# A minibinder interface with a cyclophilin-like domain-containing protein from Candidatus Nitrosotalea sp. TS

The target, possibly one domain of the full protein: MSKIDLTLSLKGKAQMKIELKRHLAPKTVGAILRALPLEGNSHMMSNSIAFMDTSLAAGGEKLRTQFKKGEIGFMASNGSICFFLEDVPSTKLMTLVGKITSNLEALKEIKPGDIFSISQEGT

The starting 67-residue minibinder: MTEEQLRADLAEYEFQLAEGERMFARAAAIGDPDSEEYKEAEEYMPYYIENRRIAERLREAIRRASQ

In silico complex, binder last:
Amino acid sequence: MSKIDLTLSLKGKAQMKIELKRHLAPKTVGAILRALPLEGNSHMMSNSIAFMDTSLAAGGEKLRTQFKKGEIGFMASNGSICFFLEDVPSTKLMTLVGKITSNLEALKEIKPGDIFSISQEGT
Amino acid sequence: MTEEQLRADLAEYEFQLAEGERMFARAAAIGDPDSEEYKEAEEYMPYYIENRRIAERLREAIRRASQ
């Protein structure tokens, strides 16, 4: 199917399950999957959005500003994968790529220096 | 965008259109609106329609680039 289950890790702290869906954004989701495994620095904005830096270069695709708690966006302008902790509008255009399916609350534990990784399930 | 990039993007969209067509066929074969397959197909349908429109625009862009 177009649904892909992956592991998101906050290294040394927590693991979460995420689900990407190719049909939401075939080009962007394809680029993410080809680049796995990914690692990147974490950032938190206003306790509402966690960011994972990546070096991915994907053009804008199906851009929007409205996201719900648990959704995952990709910000083409800087290559960030963004995890929404709350239902908040973003002032930045992003591509919806999937959702967090377990352990969302662990993202609130992010501190400066923490590293995200995304890998295939079971790795 | 180069023609090569347009064709790569189109391939991603065409793959998803084919997945959607298989999903619709599976839901139809089951014929039960309460099945998981039917619910999944209903959820997918608006994205299939959107993706088909985008694929059509990509095909048009490729035709222009090849002229």

The site centres on the target's helical residues Arg22, His23, Leu24, Pro26, Lys27, Gly30 and Arg34. Strands contribute Lys3 and Lys21, and loops add Met1, Ser2, Glu61 and Lys62. Two binder helices face this largely basic surface. All structures and changes in binding described here are predictions, not measurements. Each variant is compared with its parent sequence, the best design up to that point.

## The surface around target Pro26 and Lys62

The first variant combines E12I and E50L. Binder Glu12, on helix 1, forms salt bridges with target Arg22 and Arg34 and rests against Pro26 and Lys27; binder Glu50, on helix 2, pairs with target Lys62. The variant ranks far worse and is discarded. It has no reliably modelled position on the target. Lost charge pairing is a plausible cause, but neither mutation can be blamed individually.

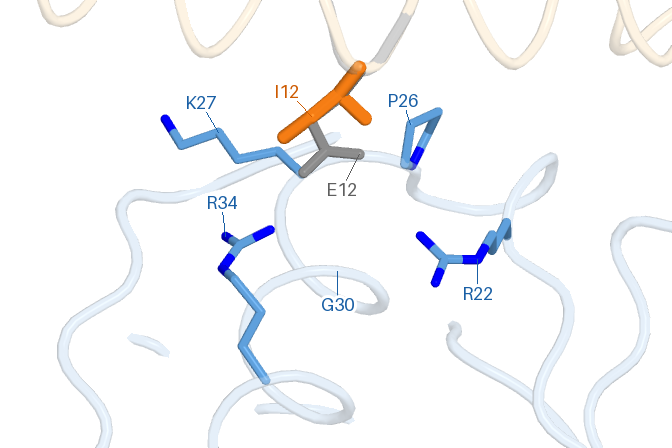
E12I overlaid on the parent's pose, with the old side chain gray, the new one orange, and target Arg22, Pro26, Lys27, Gly30 and Arg34 blue. These views use one predicted model apiece and draw its polar contacts as dashes; a bond that most other predictions lack is treated as absent in the text.

E12D shortens the same arginine-bridging glutamate by one methylene. The mutation is predicted to be strongly beneficial and enters the parent sequence. Asp12 keeps target Pro26, Lys27 and Arg34 as partners but releases Arg22, which binder Phe15 now contacts. Binder Glu19 gains a hydrogen bond to the target Met1 backbone and binder Asn51 meets target Pro26, while binder Ile54 leaves target Lys62. The shorter acid may let the helices settle more favorably while preserving a salt bridge.

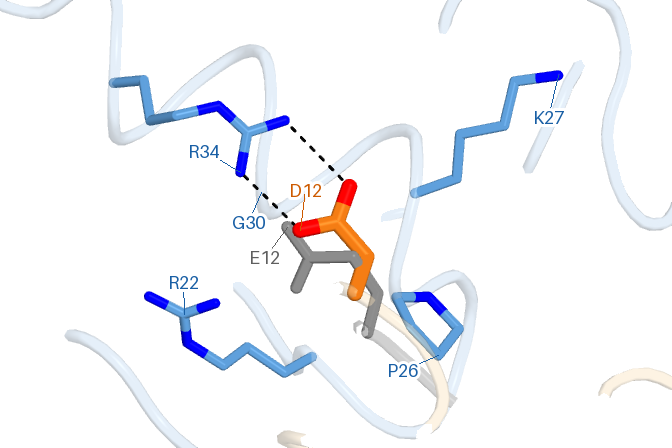
E12D beside target Arg22, Pro26, Lys27 and Arg34.

D12A removes the carboxylate that pairs with target Arg34. This variant underperforms in silico, so Asp12 stays. Ala12 touches only target Pro26, binder Asn51 loses that proline, and binder Gln16 loses a hydrogen bond to target Ser2. Position 12 apparently needs charge as well as modest length.

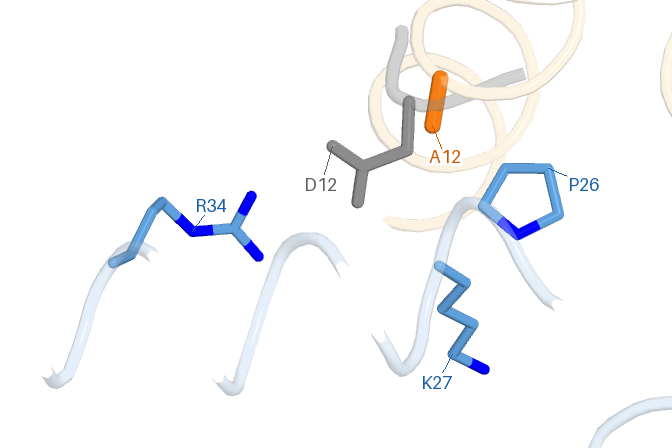
D12A with target Pro26, Lys27 and Arg34.

Y13S and F15D replace two aromatic residues. Binder Tyr13 lies against target Pro26 and Glu61, hydrogen bonding to the latter, and binder Phe15 lies against target Arg22. The pair is predicted to be very harmful and is dropped. No dependable complex emerges, perhaps because too much ring surface is lost, although the two contributions cannot be separated.

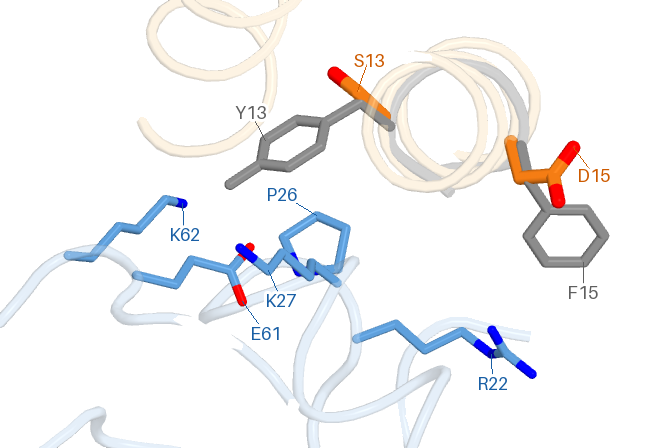
Y13S and F15D overlaid on the parent's pose, near target Arg22, Pro26 and Glu61.

E50A and N51A truncate neighbours on helix 2. Glu50 pairs with target Lys62, while Asn51 hydrogen bonds to that lysine and the target His23 backbone and touches Pro26. The variant ranks far below the parent sequence, which is retained. Its placement is uncertain, and the loss of these polar links is a likely reason.

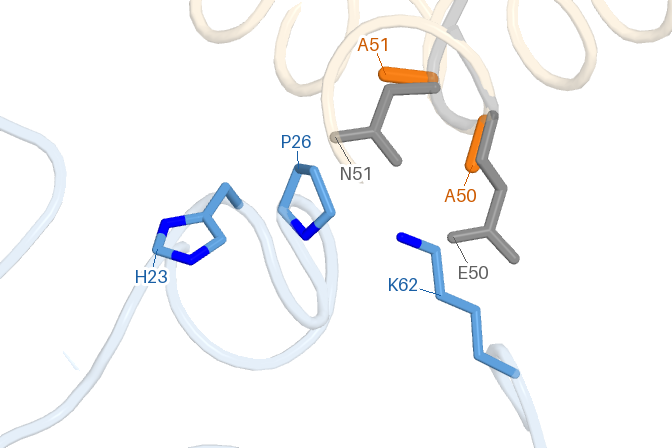
E50A and N51A overlaid on the parent's pose, with target His23, Pro26 and Lys62.

F15K and N51Q replace the ring beside target Arg22 and lengthen the amide linking target His23 and Lys62. Together they are predicted to be strongly deleterious, and neither is kept. The binding arrangement is again unresolved. Lysine may repel the arginine, glutamine may overshoot its hydrogen-bond partners, or both.

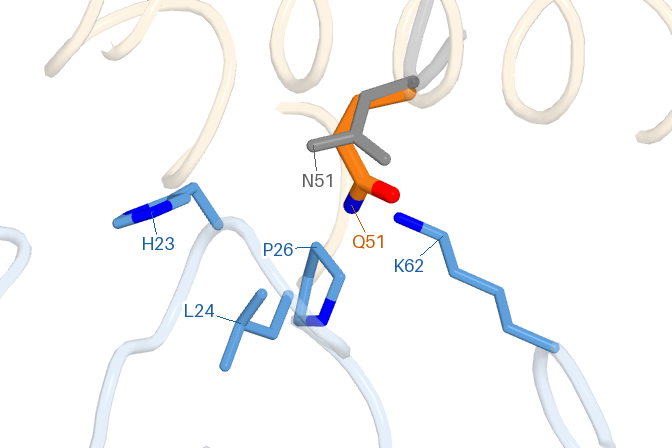
N51Q overlaid on the parent's pose, with target His23, Leu24, Pro26 and Lys62.

## Contacts around target Arg22 and His23

Q16S shortens a binder residue that hydrogen bonds to target Ser2 and lies across Arg22, His23 and Pro26. The variant far outperforms the parent sequence in silico and replaces it. Ser16 retains only the Arg22 and Pro26 contacts, but binder Glu19 gains a salt bridge to target Arg22. A smaller residue may leave room for this pairing.

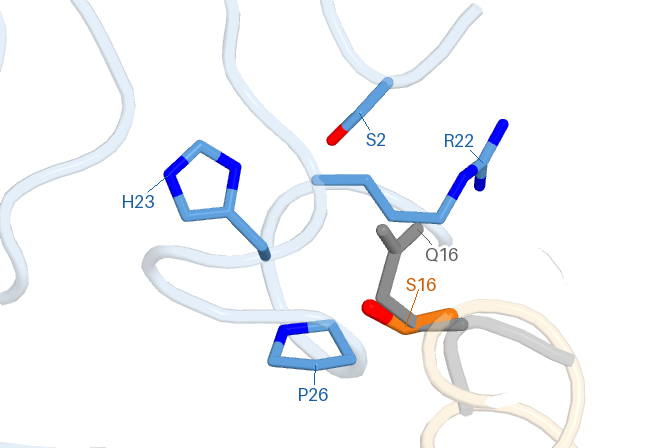
Q16S among target Ser2, Arg22, His23 and Pro26.

F15D and E19Y alter two partners of target Arg22, the ring against it and the acid paired with it. This combination ranks far worse and is set aside. Asp15 makes no persistent contact, while Tyr19 meets target Met1 and Ser2 and hydrogen bonds to the Ser2 backbone. Binder Ser16 also loses Arg22. The new contacts seem a poor exchange for those around the arginine.

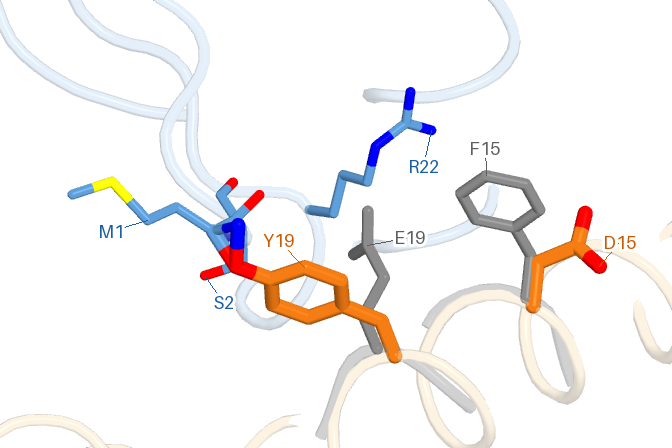
F15D and E19Y with target Met1, Ser2 and Arg22.

D9G removes a salt bridge to target Lys27, and the accompanying Y44V replaces a ring resting on target His23. The pair is predicted to be helpful, and both mutations are carried forward. Gly9 only grazes Lys27, which binder Tyr13 now contacts, and Val44 still meets His23. Reduced bulk may improve the fit, but the gain cannot be assigned to either mutation.

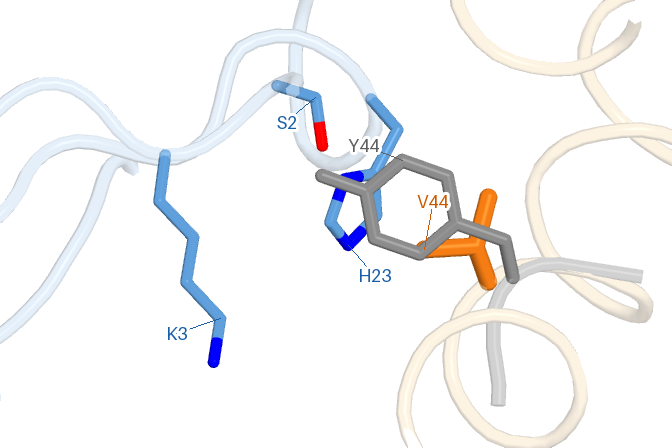
Y44V near target Ser2, Lys3 and His23.

S16D puts an acid where serine touches target Arg22 and Pro26. The change is predicted to be neutral, and Ser16 remains. Asp16 adds contact with target His23, including a backbone hydrogen bond, and binder Glu19 engages target Met1. These additions bring no evident advantage. Since serine and aspartate are both shorter than glutamine, length may matter more here than charge.

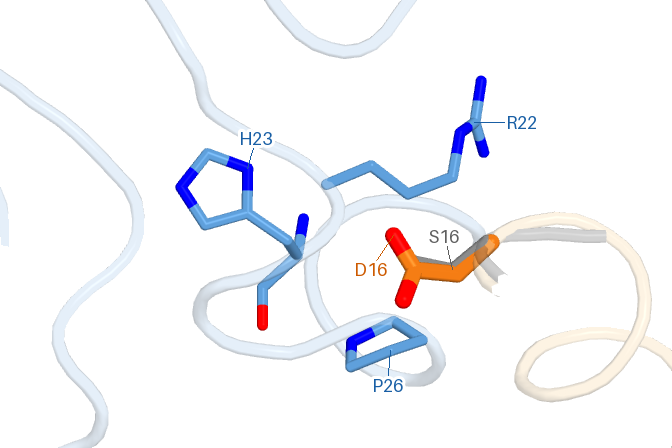
S16D against target Arg22, His23 and Pro26.

## Helix 2 and the target's lysines

E36I and E40Q remove two binder charges. Glu36 has no stable target partner, whereas Glu40 forms a salt bridge with target Lys3. The variant ranks about level with the parent sequence and is not adopted. Neither new residue holds a target contact, suggesting that the Lys3 bridge contributes little.

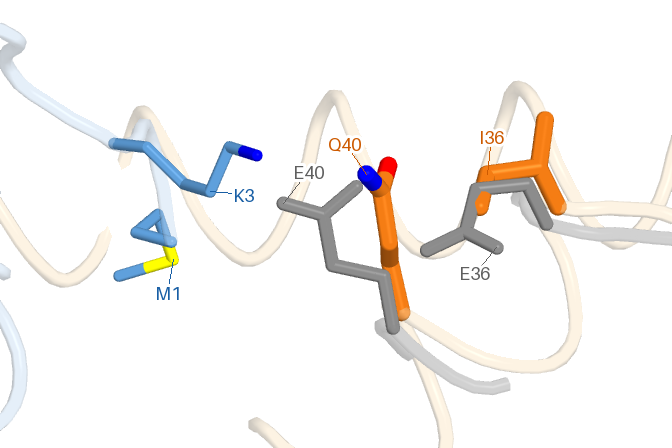
E36I and E40Q with target Met1 and Lys3.

E50A, now alone, removes the acid paired with target Lys62. It is predicted to be harmless, though it is not kept. Ala50 makes no lasting contact, so this bridge also appears dispensable. That points to Asn51 as the likelier source of the earlier double-alanine penalty, although the parent sequence has since changed and N51A is not tested alone.

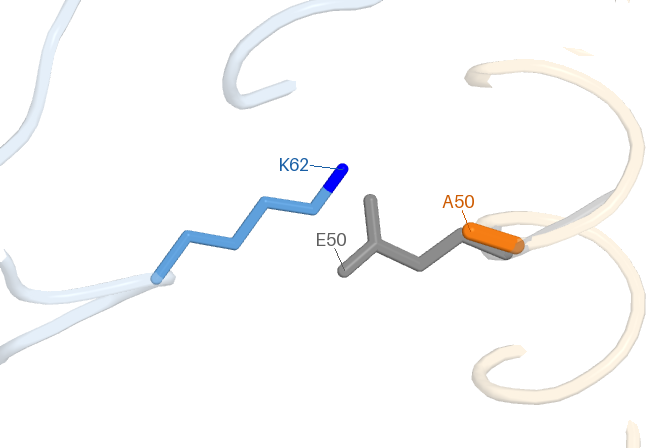
E50A opposite target Lys62.

V44A trims a binder side chain touching target His23. The ranking is essentially unchanged, and Val44 stays. Ala44 still reaches the histidine, and binder Glu43 gains a hydrogen bond to it. A small nonpolar residue seems sufficient here.

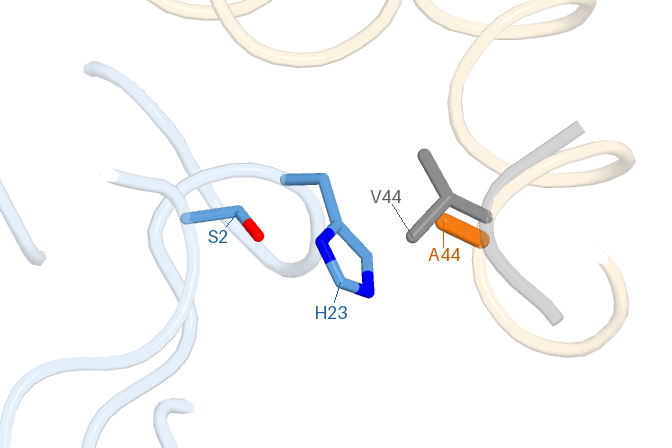
V44A near target Ser2 and His23.

E40Q by itself neutralizes the binder's partner for target Lys3. Its predicted effect is neutral, leaving the parent sequence in place. Gln40 has no persistent contact, as in the double mutant. An exposed salt bridge may gain little because water solvates the separated charges well.

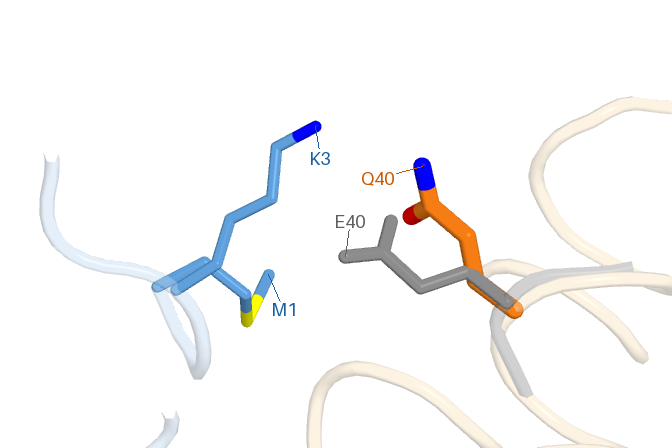
E40Q beside target Met1 and Lys3.

E43Q takes the charge from the binder residue paired with target Lys21. The variant performs much like its parent in silico and is not retained. Gln43 loses steady contact, while binder Glu40 gains a hydrogen bond to target Ser2. Either the bridge matters little or the new bond offsets its loss.

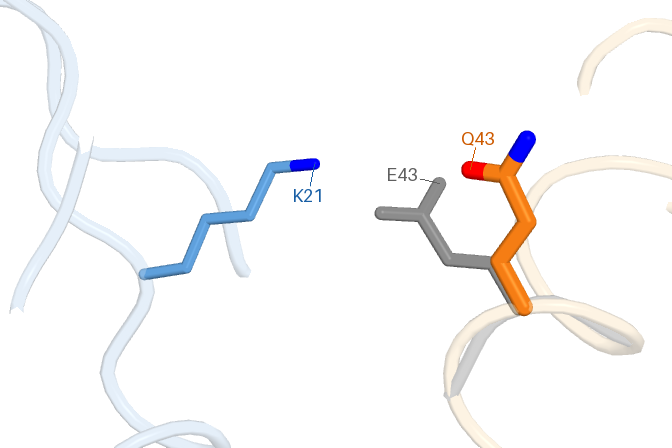
E43Q opposite target Lys21.

G9D restores aspartate where glycine grazes target Lys27, and E40D shortens the acid paired with target Lys3. The combination is predicted to be neutral, so the parent sequence stands. Asp9 regains its Lys27 salt bridge as binder Tyr13 loses that lysine, and Asp40 still pairs with Lys3. The two ways of engaging Lys27 may be comparable, which hints, without proving it, that Y44V supplied the earlier gain.

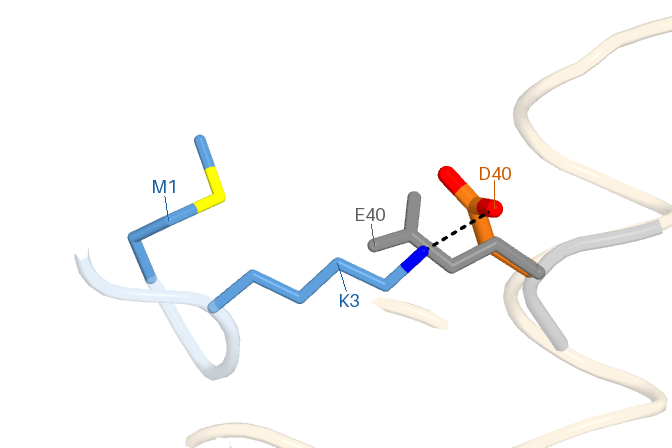
E40D with target Met1 and Lys3.

## What the target favors

The best design carries D9G, E12D, Q16S and Y44V. It ranks far better than the starting design, and its interface is confidently predicted.

Its sequence: MTEEQLRAGLADYEFSLAEGERMFARAAAIGDPDSEEYKEAEEVMPYYIENRRIAERLREAIRRASQ

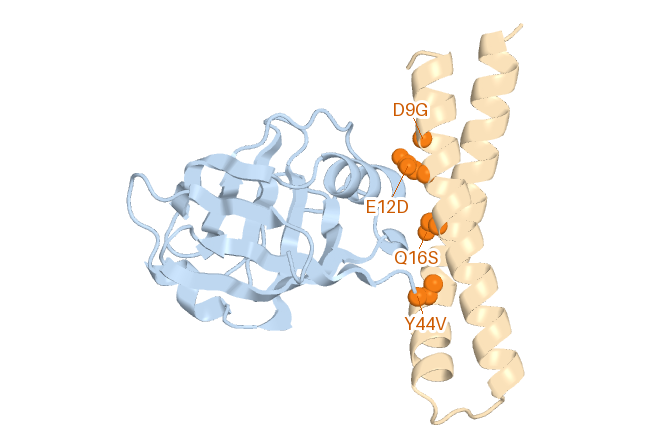
The final complex, with the target pale blue, the binder pale orange and side chains that differ from the start as orange spheres.

The predictions favor a binder centred on target Arg22, His23, Pro26 and Arg34. The clearest preferences are a short acid at binder position 12, paired with Arg34, and a short polar residue, serine or aspartate, at position 16. Valine and alanine serve about equally at position 44, against target His23.

Evidence from paired mutations also favors keeping the binder's aromatic Tyr13 and Phe15, the Glu19 acid facing target Arg22, and the Asn51 amide linking target His23 and Lys62. Binder Tyr47 contacts target His23 and Leu24 but is untested. The acids at binder positions 40, 43 and 50 can each be neutralized at little predicted cost.

The predictions disfavor an uncharged residue or the longer glutamate at position 12, glutamine at 16, and combinations that strip the helix 1 rings or replace Asn51. On this basic surface, the placement and reach of an acid appear to matter more than the binder's total negative charge.